# Fitting an antibody to a bacterial YCII-related protein

How does an antibody hold a surface that is charged in one place and greasy in the next? On this bacterial YCII-related domain-containing protein, the site mixes an acid, E11, with the bases R9, R25 and R99 and the nonpolar L14, M17, M22 and P101. Covering the greasy side chains sheds water, but any charge buried along the way needs a polar partner.

The target: MKKYLVLYRSEAALSGMTVSEMFARSTPEQMEAGMGAWRAWHEKCGGAVVDLGAPLDKSTAVAAGSEAPSKTSITGYTLLQAGSLEEAVSLMKDHPHFRAPGASVQILECIAMPGM

The starting antibody Fv: VH: QVQLTESGPGLVAPSQSLSITCTVSGFSLTDYAIHWVRQPPGKGLEWLVVIIFDDLKAYNSALKSRLSISKDNSKSQVFLKMNSLQTDDTAMYYCARDIDLDYWGQGTTLTVSS VL: DIELTQSPATLSVTPGDSVSLSCRASQSVSFFLHWYQQKSHESPRLLIKYDTTRESGIPSRFSGSGSGTDFTLSINSVETEDFGMYFCQQVWYGSSTFGGGTKLEIK

Every structure and outcome here is a computer model's prediction of binding, and none is measured. Antibody residues are marked heavy or light and numbered sequentially along each chain; unmarked residues are the target's. Each mutant is built on the running best and compared with it.

## 1. Light W92F and G94E

In the third light loop, light W92 grazes R99, A100 and P101, while light G94 shares a backbone hydrogen bond with R99. Swapping them for phenylalanine and glutamate is predicted to be helpful, and this becomes the running best.

Light F92 only brushes P101, light E94 finds no lasting partner, and heavy D54 settles against R9. These contacts do little to explain the gain.

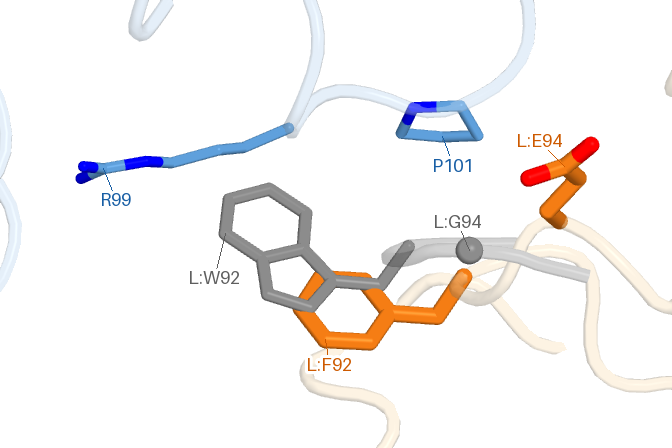
Light W92F and G94E near R99 and P101, with old side chains gray, new ones orange and target residues blue. These views use one predicted model apiece and draw its polar contacts as dashes; the discussion ignores those that don't recur across predictions.

## 2. Heavy I52V and L56E

Heavy I52, which skims E11 and S104, shrinks to valine, and heavy L56, at the edge of S104, becomes glutamate. Predicted affinity decreases sharply.

The model cannot place the antibody reliably. Less nonpolar bulk and an extra acid on the E11 side could both contribute.

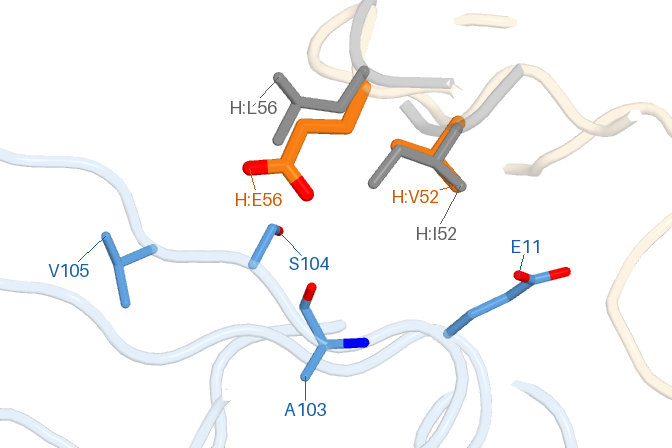
Heavy I52V and L56E laid onto the earlier pose, with E11 and S104.

## 3. Light F32Y and Y50E

Light F32 lies against M22 and P101. Light Y50 covers M17 and hydrogen-bonds to S15, with a backbone bond to R25 too. Changing them to tyrosine and glutamate brings a large predicted loss.

No dependable pose emerges. Both swaps add polarity beside methionines, which may prefer greasy neighbors.

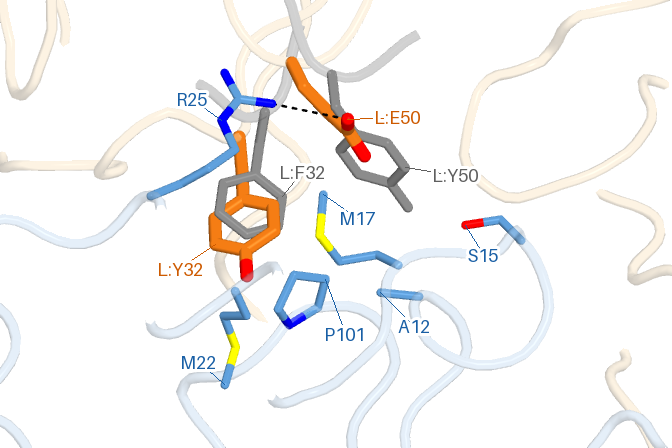
Light Y50E and F32Y near S15, M17, M22 and R25.

## 4. Heavy I52V and D98E

Heavy D98 sits close to the like charge of E11. It lengthens to glutamate, while heavy I52, skimming E11 and S104, again becomes valine. The mutant ranks far worse.

Its position on the target is uncertain. A longer acid might worsen the repulsion, though the valine is also suspect, being shared with mutant 2.

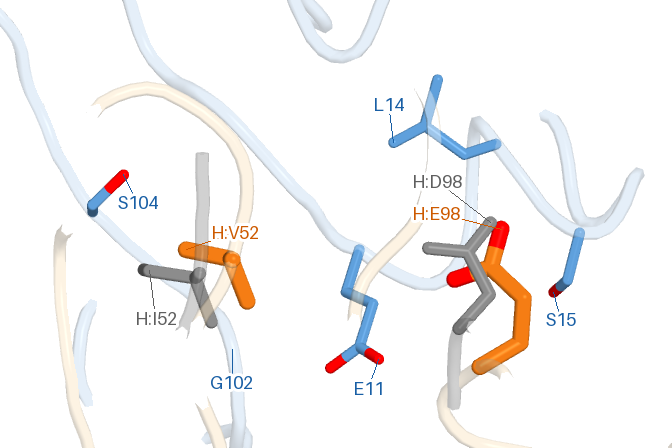
Heavy D98E and I52V around E11, S15 and S104.

## 5. Heavy A33S, L56I and I99L

Heavy A33 rests on E11, and heavy L56 just reaches S104. Heavy I99 touches E11 and P101, with a backbone hydrogen bond to E11. With serine, isoleucine and leucine in their respective places, predicted affinity increases, and all three carry forward.

Heavy S33 adds a hydrogen bond to E11, heavy I56 sits against S104, and heavy L99 contacts E11 and A12 without the backbone bond. Heavy I52 closes on E11 and G102, and heavy D98 trades its nearness to E11 for contact with S15. A better-partnered E11 is a plausible reason, though the swaps share the credit.

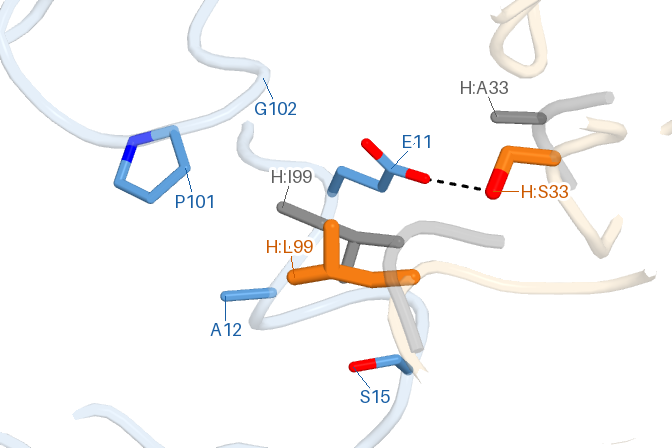
Heavy I99L and A33S around E11, A12 and P101.

## 6. Heavy H35R and I52F, light Y50I

Arginine replaces heavy H35, a hydrogen-bond partner of E11. Phenylalanine replaces heavy I52 against E11 and G102, and isoleucine replaces light Y50 by S15, M17 and R25. The predicted effect is strongly negative.

The model settles on no convincing arrangement. Arginine complements E11 in charge, but two larger side chains may crowd it, and the tyrosine's loss could matter too.

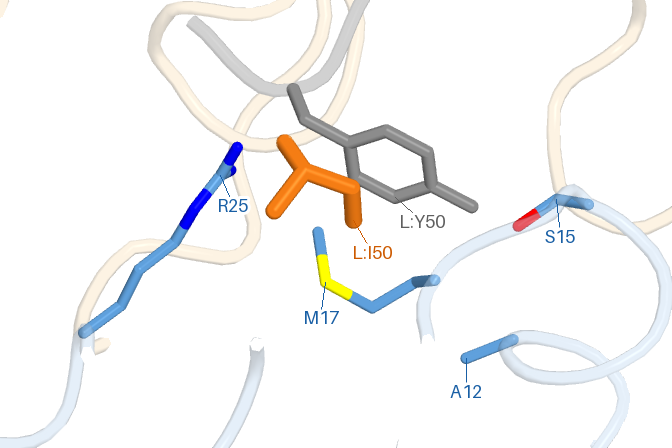
Light Y50I near S15, M17 and R25.

## 7. Heavy I52T and light S96P

Heavy I52, against E11 and G102, becomes threonine, and light S96, which has no regular target contact, becomes proline. The pair is predicted to be harmless but no improvement, so neither is kept.

Heavy T52 only grazes E11. Heavy L99 gains a backbone bond to E11 and contact with P101, while heavy D98 slips from S15 back toward E11. These shifts may cancel.

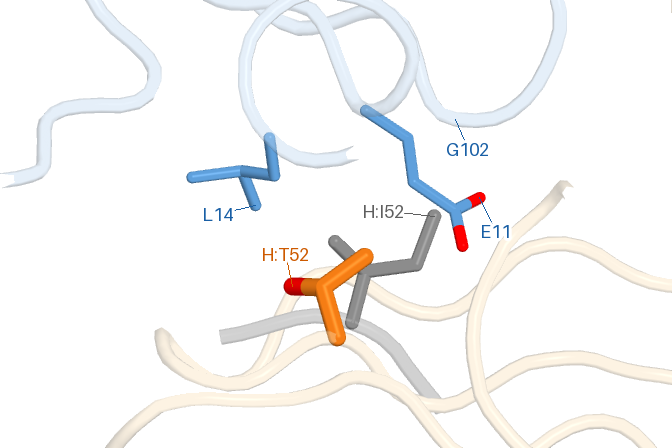
Heavy I52T beside E11, L14 and G102.

## 8. Heavy S33A, I52T and F53Y

Heavy S33, hydrogen-bonded to E11, reverts to alanine. Heavy I52, by E11 and G102, becomes threonine, and heavy F53, against R9, L14 and S73, becomes tyrosine. A steep predicted loss follows.

Heavy A33 and T52 still touch E11, but the serine's bond is gone, and heavy Y53 keeps only L14. Since mutant 7 tolerates the threonine, suspicion falls more on the other two swaps.

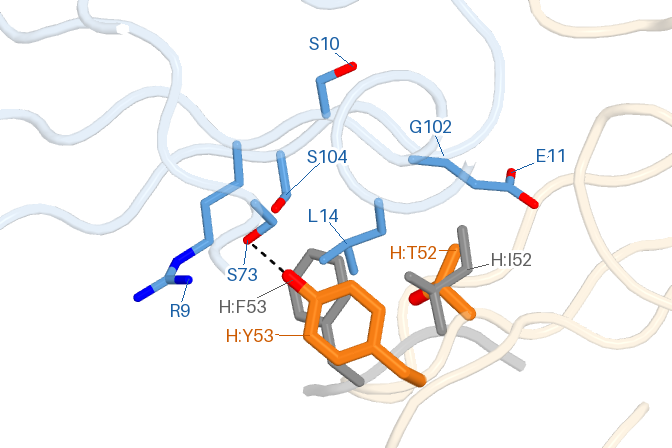
Heavy F53Y and I52T among R9, E11, L14 and S73.

## 9. Light F31R and F32L

Light F31 spans M17, M22 and R25, and light F32 leans on M22. Substituting arginine and leucine is predicted to be very harmful.

The pose becomes unreliable. Aromatic rings generally nestle well against methionine; this mutant removes both and introduces a positive charge that may repel R25.

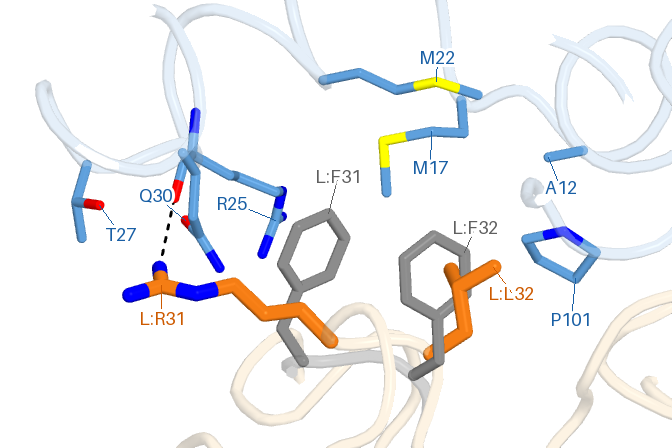
Light F31R and F32L near M17, M22 and R25.

## 10. Heavy Y32F and light T53W

Heavy Y32, touching K71, loses its hydroxyl, and light T53, on the fringe of R25, grows into tryptophan. This mutant ranks worse.

Light W53 spreads across G16, M17, E21 and R25, but heavy F32 lets go of K71 and heavy D98 leaves S15. Added contact in one place apparently need not offset losses elsewhere.

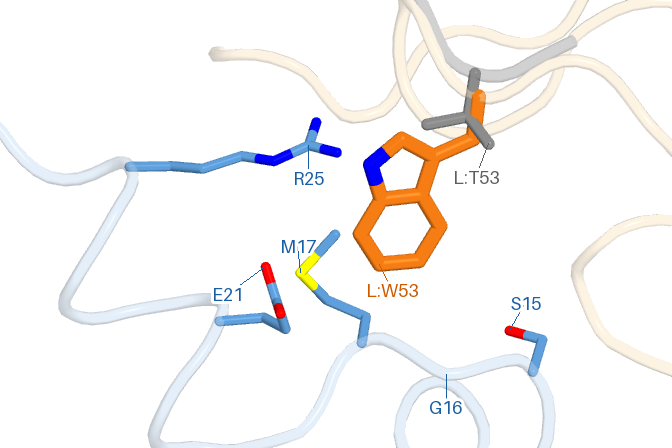
Light T53W with G16, M17, E21 and R25.

## 11. Heavy D54S and light Y50K

Serine takes over from heavy D54, which forms a salt bridge with R9, and lysine from light Y50, by S15, M17 and R25. Predicted affinity decreases greatly.

There is no trustworthy pose to inspect. Serine cannot balance the charge of R9, and lysine brings a like charge toward R25, so either could be responsible.

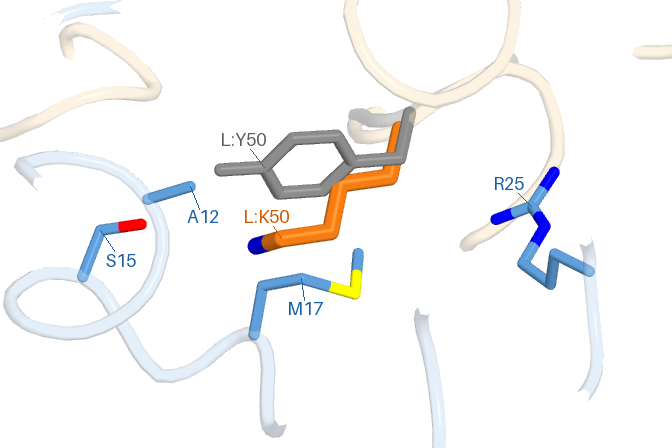
Light Y50K laid onto the earlier pose, with S15, M17 and R25.

## 12. Heavy I52R and light Y50T

Heavy I52, against E11 and G102, becomes arginine, while light Y50, by S15, M17 and R25, becomes threonine. The result is a major predicted loss.

The antibody's placement is again in doubt. Arginine may be too long to fit beside E11, and threonine too short to cover M17.

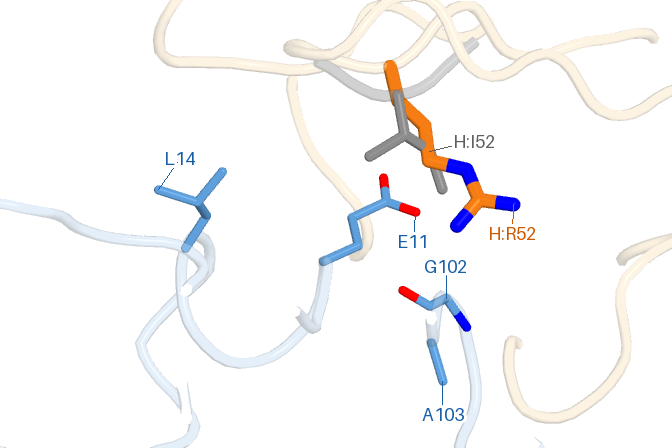
Heavy I52R near E11, L14 and G102.

## 13. Heavy I52L and light F31Q

Leucine replaces heavy I52 at E11 and G102, and glutamine replaces light F31 at M17, M22 and R25. Together they rank much worse.

Heavy L52 keeps E11 but not G102. Light Q31 hydrogen-bonds to R25 yet leaves both methionines, probably a poor exchange. Like charges also approach: heavy D98 nears E11, and heavy R97 nears K71.

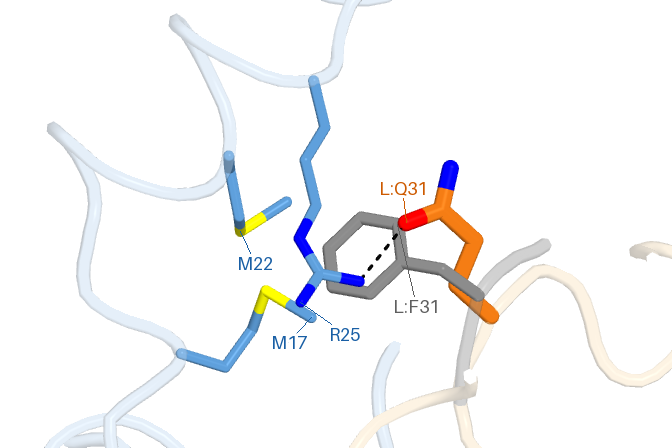
Light F31Q beside M17, M22 and R25.

## 14. Heavy D100S and light S96P

Neither heavy D100 nor light S96 has a lasting hold on the target. When they become serine and proline, the predicted effect is positive, and both join the running best.

Heavy S100 merely brushes S15, and light P96 stays out of contact. However, heavy D98 now hydrogen-bonds to S15 as light Y50 gives up that bond, and light F92 gains contact and a backbone bond with R99. Removing an acid and stiffening a loop may help position the neighbors.

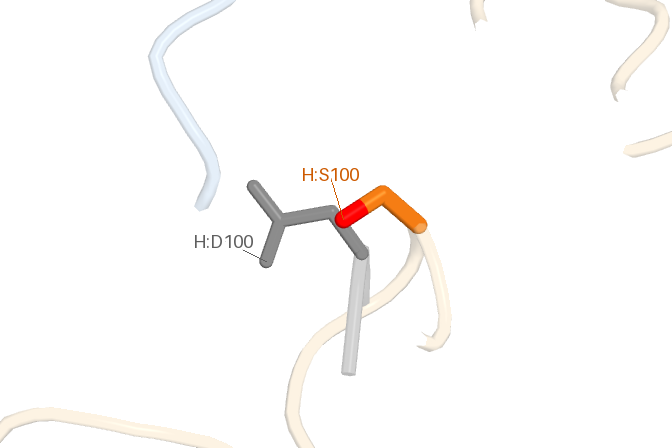
Heavy D100S, with no target residue close enough to draw.

## 15. Heavy D54H and light F32E

Heavy D54, salt-bridged to R9, becomes histidine, and light F32, against M22, becomes glutamate. The predicted effect is severely negative.

The model finds no credible pose. The likely problem is that R9 loses its countercharge while the greasy M22 is offered an acid.

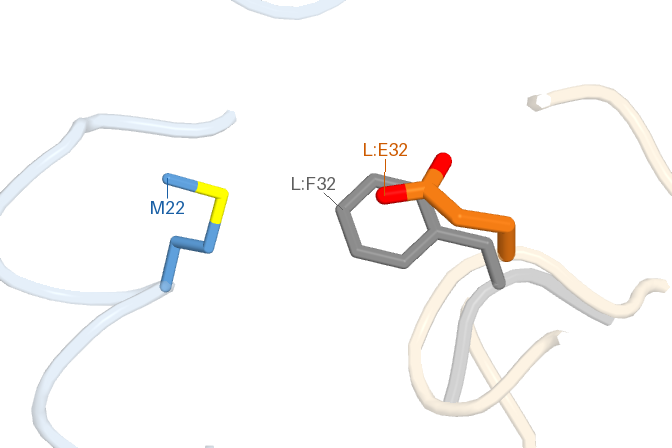
Light F32E laid onto the earlier pose, beside M22.

## 16. Heavy V50G and light Y93M

Heavy V50, in faint contact with E11, becomes glycine, and light Y93, resting on R99, becomes methionine. This combination is predicted to be highly harmful.

Heavy G50 loses the target. Light M93 still meets R99, but light F92 releases it and light E94 comes off P101. The tyrosine may brace this loop, and glycine may leave a cavity.

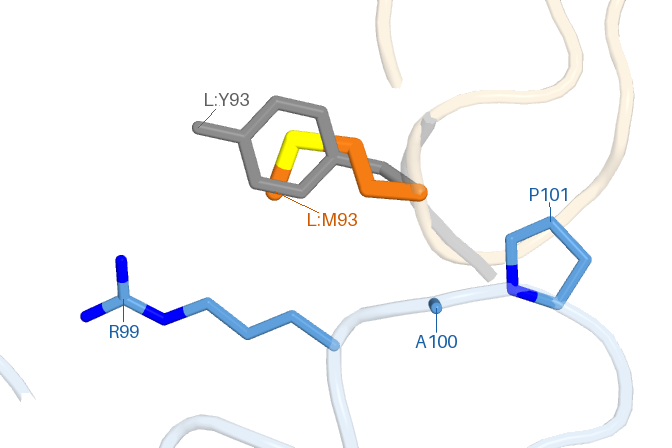
Light Y93M by R99, A100 and P101.

## 17. Heavy I56V, light Y50L and F92W

Heavy I56, against S104, shortens to valine. Light Y50, on M17 and backbone-bonded to R25, becomes leucine. Light F92, touching and backbone-bonded to R99, reverts to tryptophan. The mutant ranks far worse.

Light L50 preserves the tyrosine's contacts, but heavy V56 and light W92 make only glancing ones. Heavy D98 also abandons S15 for the vicinity of E11. Loosening at several points probably adds up.

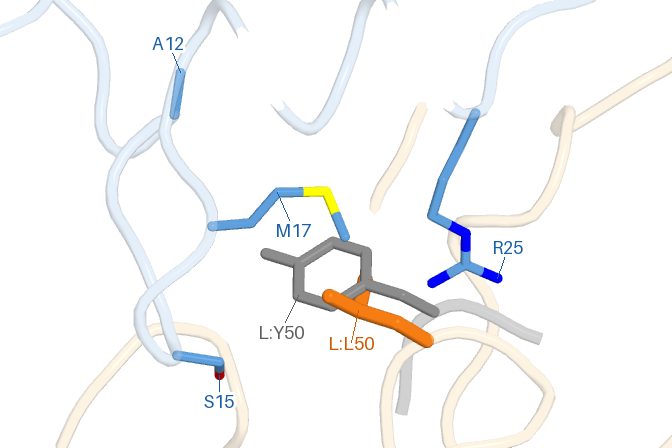
Light Y50L near S15, M17 and R25.

## 18. Light F31I and Y93F

Light F31, across M17, M22 and R25, becomes isoleucine, and light Y93, on R99, becomes phenylalanine. Predicted affinity decreases.

Light I31 misses M22, light F93 only skims R99 and P101, and light F92 loses R99, although light Y50 regains its bond to S15. Being nonpolar seems insufficient here; reach and shape probably count too.

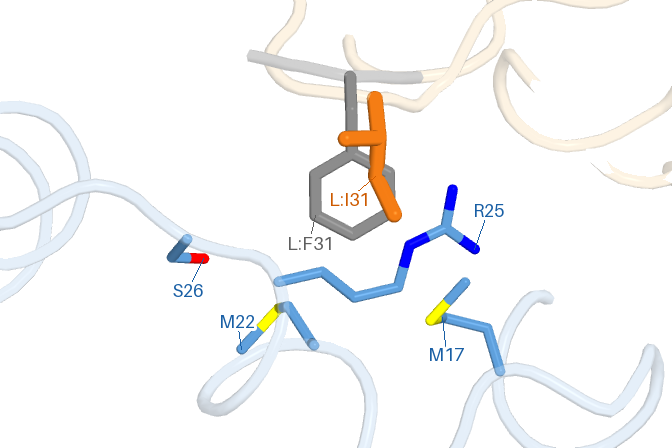
Light F31I with M17, M22 and R25.

## What this target wants

The best design overall is mutant 14, carrying heavy A33S, L56I, I99L and D100S with light W92F, G94E and S96P. It ranks far better than the start, with a predicted interface of moderate confidence.

Its sequence: VH: QVQLTESGPGLVAPSQSLSITCTVSGFSLTDYSIHWVRQPPGKGLEWLVVIIFDDIKAYNSALKSRLSISKDNSKSQVFLKMNSLQTDDTAMYYCARDLSLDYWGQGTTLTVSS VL: DIELTQSPATLSVTPGDSVSLSCRASQSVSFFLHWYQQKSHESPRLLIKYDTTRESGIPSRFSGSGSGTDFTLSINSVETEDFGMYFCQQVFYESPTFGGGTKLEIK

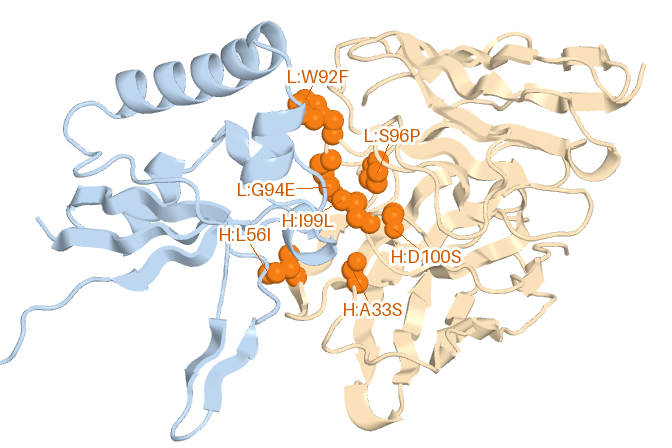
The final complex, with the target pale blue, the antibody pale orange and side chains that differ from the start as orange spheres.

Because swaps always come in groups, preferences at single positions remain inferences. Around E11, the predictions favor compact hydrogen-bond donors, heavy S33 and H35, flanked by nonpolar heavy I52 and L99. Nearby, they favor an acid at heavy 54 for R9, heavy F53 against L14 and S73, and heavy I56 against S104. Heavy D98 appears best placed when bonded to S15, clear of E11.

Over M17, M22 and R25, they favor the aromatic light F31, F32 and Y50. At R99, light F92 and Y93 supply ring contacts, while light F92 and E94 make backbone bonds; in the final model, light E94 also reaches P101 and G102. Small, uncharged heavy S100 and rigid light P96 may support these loops indirectly.

The predictions argue against crowding E11, removing the acid opposite R9, bringing like charges together, or trading the rings over the methionines for polar or charged side chains.